Side-chain swaps in a nanobody against DNA topoisomerase

The target was the ATP-hydrolyzing DNA topoisomerase of Modestobacter sp. Leaf380.

Target sequence, possibly a single domain: MVFPETEDDRSSTRRRVRQSAPSTMISPMTTPAKTRRRLEQRVYFLSALAQAGDHRAAVLGIVERSADRAAAVTGLRAQFGWEDLQARAVLSQQLEAWAQDRRADVATDLADARAALADLG

Starting nanobody sequence: QVQLQESGGGLVQSGGSLRLSCAASRNINSFLEIGWYRQAPGNQRELVASILSGVFSLYVDSVKGRFTISRDIAENTVYLQMNSLNPEDTAVYYCKGELVEGGELVDYWGKGTQVTVSS

Folding the sequences together gives this model.
Amino acid sequence: MVFPETEDDRSSTRRRVRQSAPSTMISPMTTPAKTRRRLEQRVYFLSALAQAGDHRAAVLGIVERSADRAAAVTGLRAQFGWEDLQARAVLSQQLEAWAQDRRADVATDLADARAALADLG
Amino acid sequence: QVQLQESGGGLVQSGGSLRLSCAASRNINSFLEIGWYRQAPGNQRELVASILSGVFSLYVDSVKGRFTISRDIAENTVYLQMNSLNPEDTAVYYCKGELVEGGELVDYWGKGTQVTVSS
């Protein structure tokens, strides 16, 4: 499960681990662990968007039957096994996101994020 | 290299509106996060609103309902529509984009644009 909470609710005083600041760099977990978590979060959202794009009629049917946004979130979670934030991300898309080029972009971005995670490995 | 250029700041009376723009030198959906931070004098830079992976918008509580982050993918631009401004919103507003480069998170920042809200 990926939390959308950003550790960036406030300004970070560190921009890059690779920068020359050796006396201030004390934790190796701050960059690789954070990088992995951010890429996992990207896969988390993009996988739901890709799945929604592949099942457009099912998504539309759930939304049409729903009395409000909360009901739509519940229905999408039940149908696709999505978490709350994934369902909300799907519902926040504009309809044009289902155009062929936009769906291809999501597929490409998802593959790239997965490849980057594997390279951290 | 990534460049972010903000525009649209200025002086406005309380209750007024401004729209900030951030033009990026690359596809804005390629950022793990892209959005707006602000820094008032004497304070640390703080998140205002951002878009995660091109799809999920986050807002700090103090701006919810007043500010809207949006984007134009074709123009590689992220916007911040700021309504019902109050003097506490006075700050330099920065565009930030976060990427993975060489297995590391790298933050790119614009130069900032001043927003001043008078009472």

All structures and effects on binding described here were predicted by computation, and none was measured in a laboratory.

In the first trial, the interaction made by the V106G/Y108W variant was predicted to be far weaker than that of the starting design. Both swaps lay in CDR3, the binder's third recognition loop, where V106 had only grazed target R16 and R15, and Y108 had no steady partner. The variant could not be placed reliably on the target. Such faint contacts did not explain the loss, although glycine may have loosened the loop. Neither swap was kept.

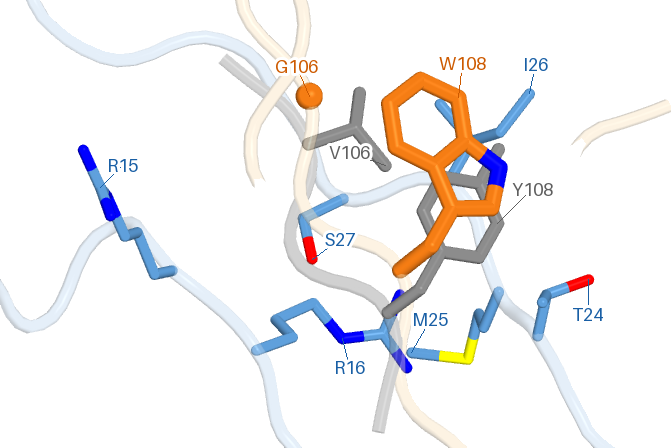
V106G/Y108W near target R15, R16 and T24 to S27, with old side chains in gray, new ones in orange and target residues in blue. Dashes in these pictures mark polar contacts in a single prediction; the discussion ignores those that don't recur across predictions.

Within the binder's CDR2, the F56L swap of trial 2 left predicted affinity about the same. Binder F56 had rested against target F45 and L85, whereas the smaller leucine only brushed F45 in a shifted pose. The aromatic ring thus appeared dispensable, but the starting design stayed in place.

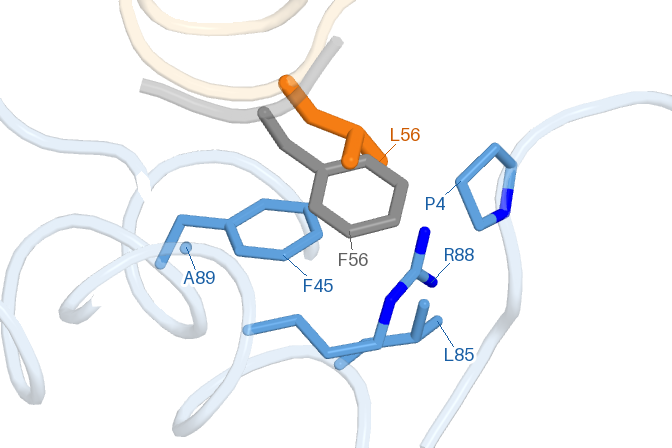
F56L beside target F45, L85, R88 and A89.

Once L52F/L58I was introduced in trial 3, the nanobody became a tighter binder in the prediction. In CDR2, L52 had lain against target T6 and F45, while the new phenylalanine reached P4, R38, Q41, R42 and F45. A broad ring can cover both an aromatic neighbor and the hydrocarbon stems of long polar side chains, which may have suited this helix face. Binder position 58 remained peripheral, exchanging a light touch on target T6 for others on P4 and R10. The pose also shifted, parting binder R71 from the like-charged target R102. The swaps could not be credited separately, and both entered the best design so far.

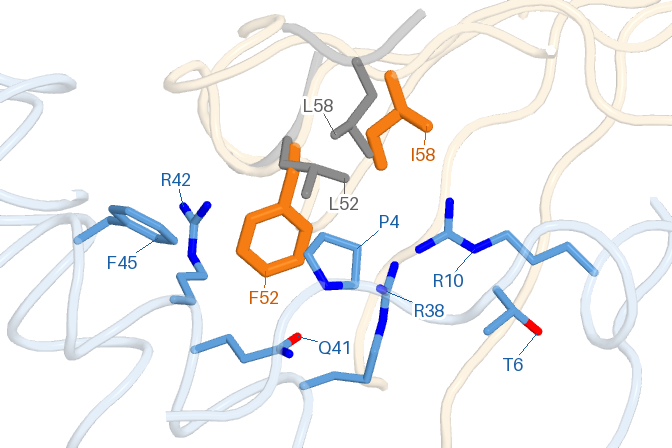
L52F/L58I with target P4, T6, R10, R38, Q41, R42 and F45.

In trial 4, computed binding strength for the F31D/S50K variant was far lower than for the best design so far. Binder position 31, in CDR1, retained its backbone hydrogen bond to target R42, but the aspartate now pressed against target D109. Binder position 50, in CDR2, had no stable contact as either serine or lysine. Repulsion between the two carboxylates was a plausible cause of the loss and of the different pose, though the lysine could have acted indirectly. The pair was dropped.

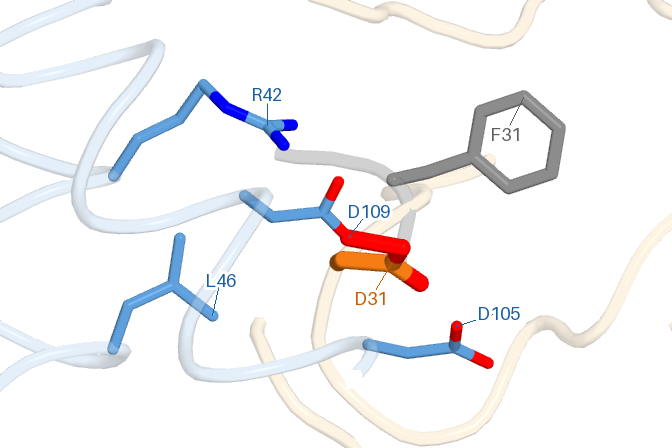
F31D near target R42, D105 and D109, with the old binder laid onto the new pose.

Trial 5 tested N29H/S30Y, a heavy loser for predicted binding. In CDR1, the backbone of N29 had formed a hydrogen bond to target R42, and S30 had lightly touched R42 and D109. No dependable pose emerged after the swaps, and they were discarded. Two larger rings may have been hard to fit where the loop ran so close to the target.

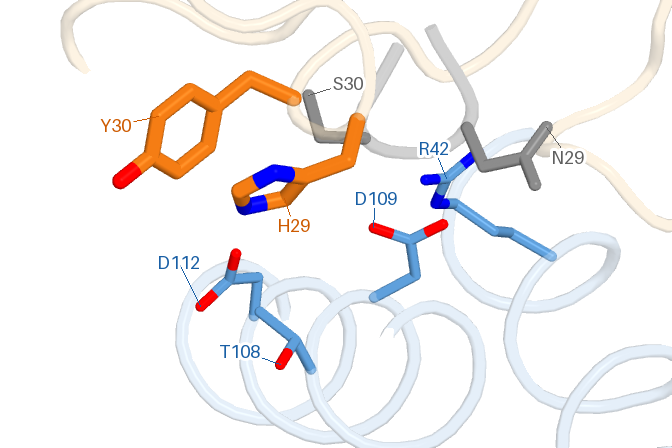
N29H/S30Y near target R42, T108, D109 and D112.

The modelled interaction of the L32P/F56T variant, in trial 6, lost much of its strength against the best design so far. Binder L32 had leaned on target R38 and R42, and binder F56 on target P4 and F45, but the variant's placement was too uncertain to assign contacts. Proline may have distorted CDR1, and threonine offered less nonpolar surface in CDR2. Either could have been responsible, and neither was retained.

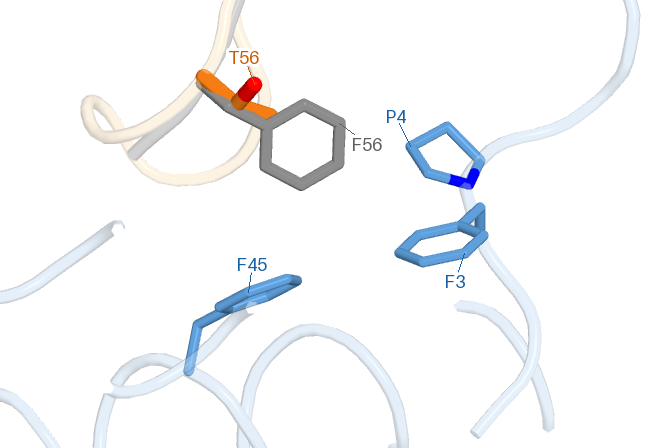
F56T near target F3, P4 and F45, with the variant laid onto the earlier design's pose.

At the same binder positions, L32V/F56L increased predicted affinity in trial 7. Valine still packed against target R42 but gave up R38, and L56 merely skimmed target Q41 where the phenylalanine had covered P4 and F45. As the pose shifted, binder S30 took over from N29 in making a backbone hydrogen bond to target R42 and also bonded to D109. Binder V100 moved from target T35 and L39 to D112. Since the swapped residues themselves made less contact, the benefit may have come from this reseating. F56L had been neutral in an earlier background, which hinted at a role for valine without isolating it. Both were carried forward.

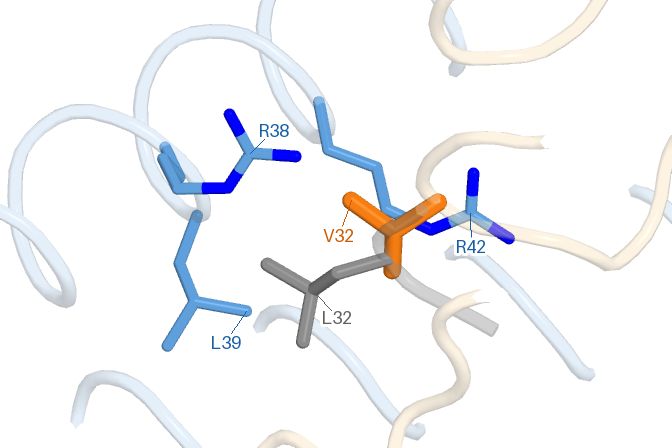
L32V beside target R38, L39 and R42.

With F52K/D107P in trial 8, the nanobody became a much weaker predicted binder. Binder F52 had spanned target R38, Q41, R42 and F45, whereas lysine scarcely reached Q41 in the shifted pose. In CDR3, the faint contacts of D107 with target M25 to P28 dwindled to S27 alone. Losing the ring and bringing a positive charge toward two arginines seemed the likelier cause. The variant was set aside.

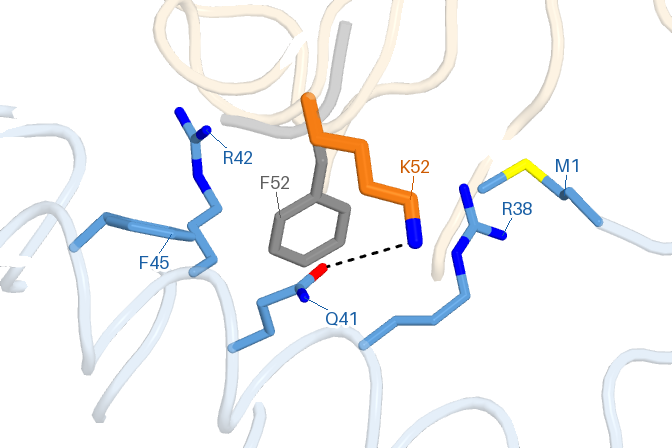
F52K with target R38, Q41, R42 and F45.

Expected binding strength for S53Y/Y108M, in trial 9, fell far below that of the best design so far. In CDR2, S53 had formed a hydrogen bond to target R42, while binder Y108 had only glanced off target T24 and M25. The variant had no trustworthy pose and was not kept. Tyrosine carries its hydroxyl much farther from the backbone than serine does, so it may have broken that bond and crowded the site.

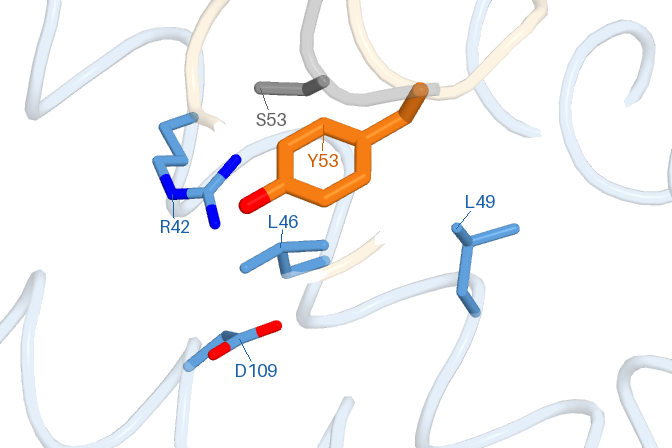
S53Y near target R42, L46, L49 and D109, with the variant laid onto the earlier design's pose.

In trial 10, V55L/L105R counted as a large setback for predicted binding. In CDR2, V55 had sat on the nonpolar patch of target F45, L49 and A89, and in CDR3, L105 had rested on target T35. The new contacts could not be established with confidence. Leucine may have been too long for the patch, or arginine may have been repelled by nearby target R38. Both swaps were left behind.

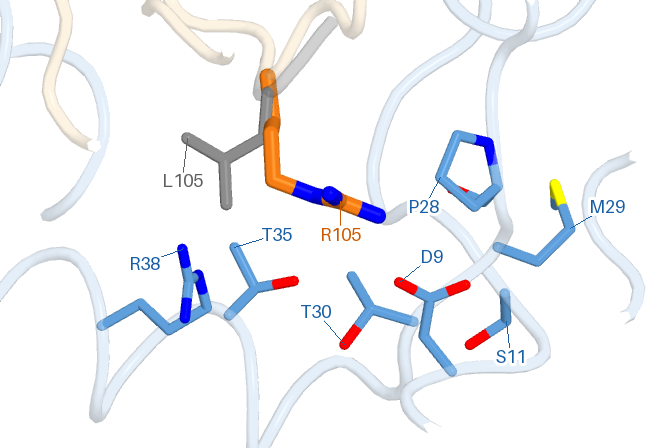
L105R near target M29, T35 and R38, with the variant laid onto the earlier design's pose.

The interaction made by the V55A variant, in trial 11, gained predicted strength over the best design so far. Alanine kept the contact with target F45 and relinquished L49 and A89. In the adjusted pose, binder S53 packed against target R42, binder V100 returned to target T35, and binder N29 recovered its backbone bond to R42. Against this, binder N27 lost its hydrogen bond to target D105, and binder S30 lost those to R42 and D109. The gain belonged to this single swap, perhaps because a smaller side chain let CDR2 settle more comfortably against the helix. Alanine was adopted.

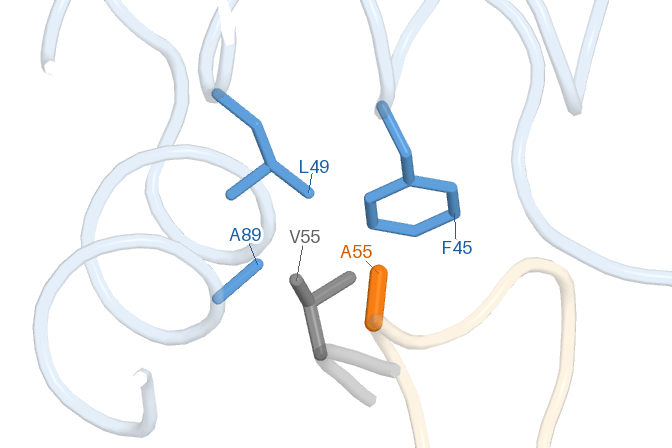
V55A against target F45, L49 and A89.

Within CDR3, the G103K swap of trial 12 did not appreciably alter computed affinity. Glycine had made only marginal contact with target T35 and L120. With a shift in pose, lysine formed a backbone hydrogen bond to T35 and lay against L120. These additions brought no evident benefit, possibly because ordering a long, flexible side chain has its own cost. The best design so far kept its glycine.

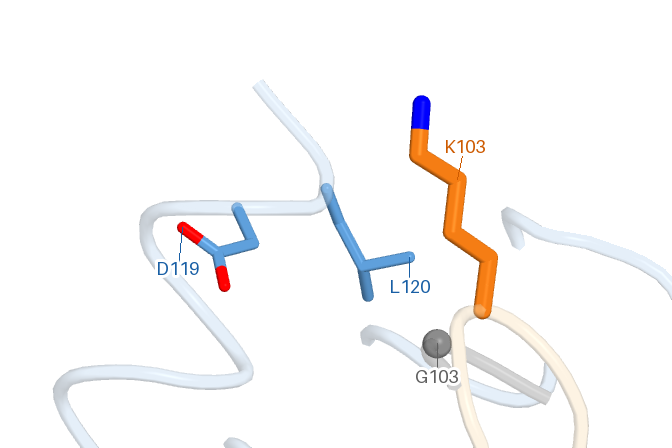
G103K near target D119 and L120.

Once N27L/I58L was introduced in trial 13, the nanobody was predicted to bind far more weakly. In CDR1, N27 had brushed target D105, and leucine brushed both R102 and D105. Binder position 58 traded a slight contact with target R10 for one with E5. These small differences did not account for the loss or for the different pose, although leucine could not offer the hydrogen bond to D105 that asparagine had made earlier. The pair was rejected.

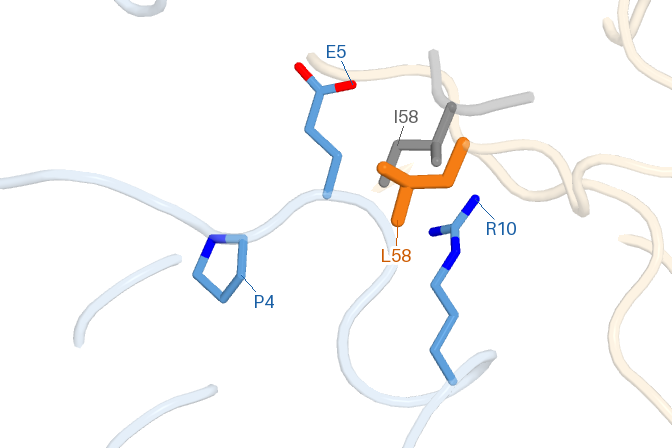
I58L near target P4, E5 and R10.

In trial 14, modelled binding strength for the V100L/G103K variant was higher than for the best design so far. Binder V100 had packed against target T35 and L39, while the longer leucine bridged L39 and the helical stretch bearing D112, A113 and A116. Binder K103, replacing a glycine with little contact, now lay along target A116 and D119 and formed a salt bridge with D119. The pose shifted, restoring the hydrogen bonds from binder N27 to target D105 and from binder S30 to target R42 and D109. Binder N29 lost its bond to R42, and binder I73 and L105 came away from target R102 and K34, respectively. Because G103K alone had been neutral, leucine seemed either to supply the gain or to position the lysine to contribute. Both swaps were kept.

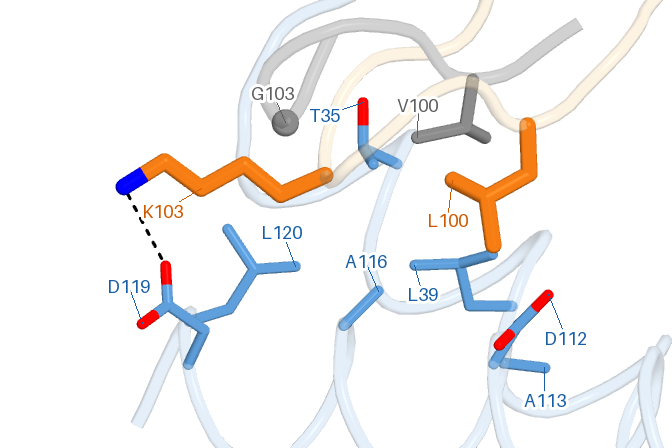
V100L/G103K with target T35, L39, D112, A113, A116 and D119.

Trial 15 brought V106T/D107P, which was roughly neutral for predicted binding. Binder position 106 had no steady partner before or after, and proline shed the fleeting contacts of D107 with target R16, V17 and S27 as the pose shifted. This end of CDR3 appeared to contribute little directly. Tolerance of the proline also pointed toward F52K as the problem in trial 8, although the backgrounds differed. The best design so far was unchanged.

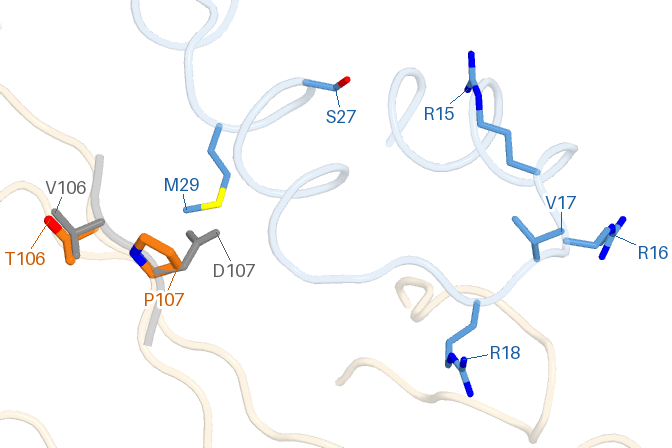
V106T/D107P near target R16, V17, S27 and M29.

In trial 16, the interaction of the A55D/Y108T variant was computed to be far weaker than that of the best design so far. Binder A55 had rested on target F45, and binder Y108 had no lasting contact. No reliable pose was found for the variant, and it was dropped. Burying a carboxylate against a nonpolar patch would be costly, but a structural role for Y108 could not be excluded, since every variant that replaced it had fared badly.

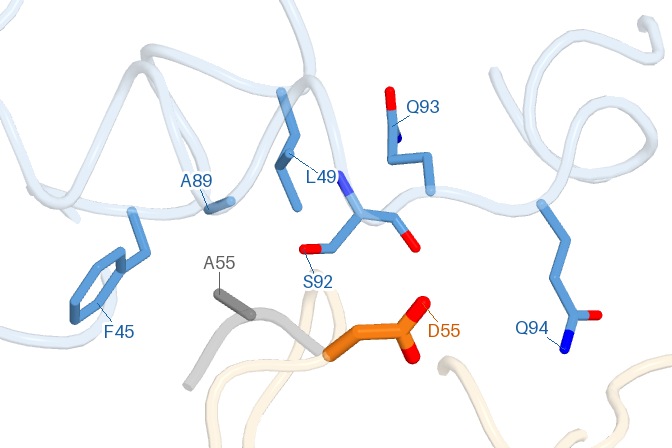
A55D near target F45, L49, A89 and S92, with the variant laid onto the earlier design's pose.

The G54F/V106A swaps of trial 17 sharply decreased the binder's expected affinity. In CDR2, G54 had just reached target L49, while binder V106 had no persistent contact. The variant could not be positioned with any certainty and was not carried on. A phenyl ring may have found no room there, or the turn may have needed glycine's backbone freedom, though V106A could also have contributed.

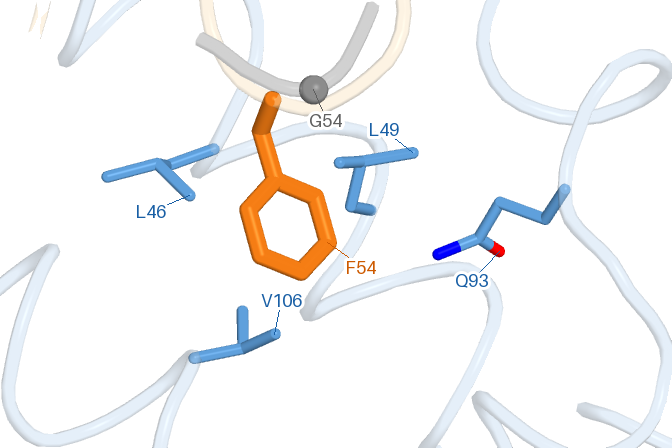
G54F near the target's L46, L49, Q93 and V106.

With F31D/A55I in trial 18, the nanobody became a far weaker binder in the model. As in trial 4, binder D31 kept the backbone bond to target R42 but sat against the negative D109. Binder I55 met target L49 and Q93 instead of F45. The shifted pose brought binder L105 onto target L39, but broke the hydrogen bonds from binder N27, S30 and R71 to target D105, R42 and Q94, respectively. Charge repulsion and added bulk were both plausible causes, and neither swap was kept.

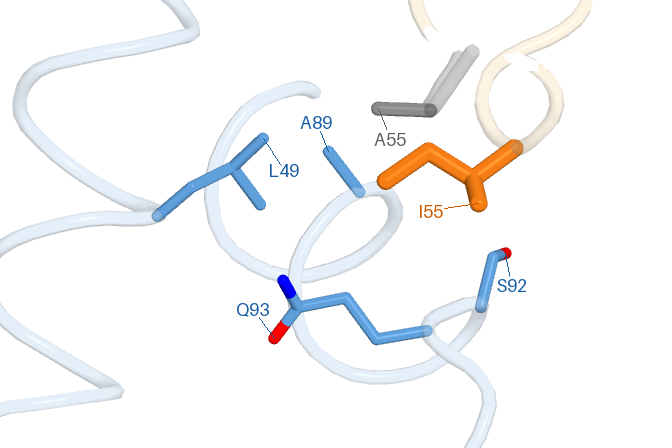
A55I near target L49, A89, S92 and Q93, with the old binder laid onto the new pose.

In trial 19, predicted binding strength for A55I/I58K was far lower than for the best design so far. Isoleucine extended the contact at binder position 55 from target F45 to L49 and A89 as well, while K58 lost the light touch of I58 on target E5 and T6. As the pose moved, the binder's framework lost the backbone bond from R71 to target Q94 and the packing of I73 against target Q94 and E96. Extra bulk at position 55 may have gained local contact at the expense of the wider fit, consistent with the benefit of V55A, although the lysine's share was unknown. The variant was discarded.

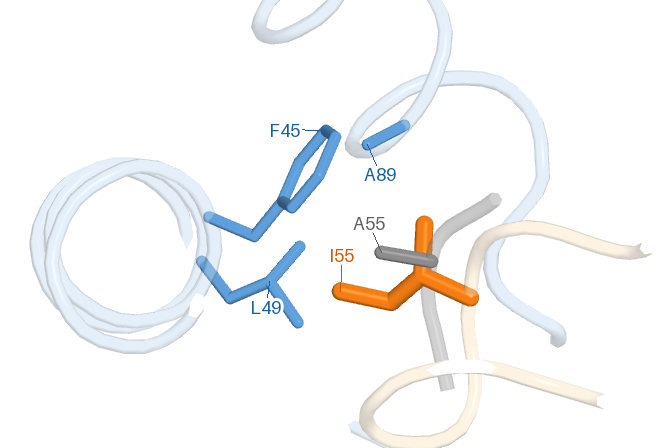
A55I against target F45, L49 and A89.

The best design overall came from trial 14. It carried L32V/L52F/V55A/F56L/L58I/V100L/G103K, had a confidently modelled interface, and was predicted to bind far better than the starting nanobody.

Final sequence: QVQLQESGGGLVQSGGSLRLSCAASRNINSFVEIGWYRQAPGNQRELVASIFSGALSIYVDSVKGRFTISRDIAENTVYLQMNSLNPEDTAVYYCKGELLEGKELVDYWGKGTQVTVSS

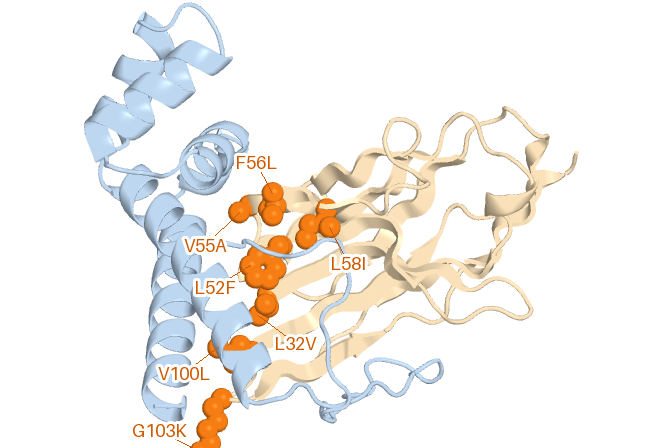
The whole final complex, with the target in pale blue, the binder in pale orange and the side chains that differ from the start as orange spheres.

The predictions favored a binder organized around the target helix bearing R38, R42 and F45. Target R42 was held by backbone hydrogen bonds from binder S30 and F31, a hydrogen bond from S53 and packing from V32, while target R38 paired with the acidic binder residues E33 and E98. Around target F45, the favored binder combination was an aromatic ring at 52, a small alanine at 55 and a nonpolar residue at 56, where leucine sufficed. In CDR3, leucine at 100 together with lysine at 103 engaged the target helix from D112 to D119, and binder L105 covered target T35 and R38. The polar binder residues N27 and S30 bonded to target D105 and D109, and framework residues R71 and I73 added support around target Q94.

The predictions disfavored variants with a negative charge at binder position 31, facing target D109, or with charged residues at the packing positions 52, 55 and 105. They also went against bulky residues at binder positions 29, 30, 53, 54 and 55, leucine at 27 and proline at 32. Most of these cautions came from paired swaps and so remained inferences. Overall, the modelled target favored larger side chains at a few binder sites, 52 and the pair at 100 and 103, and compact ones at 30, 32 and 53 to 55, where the loops lay close to its helices.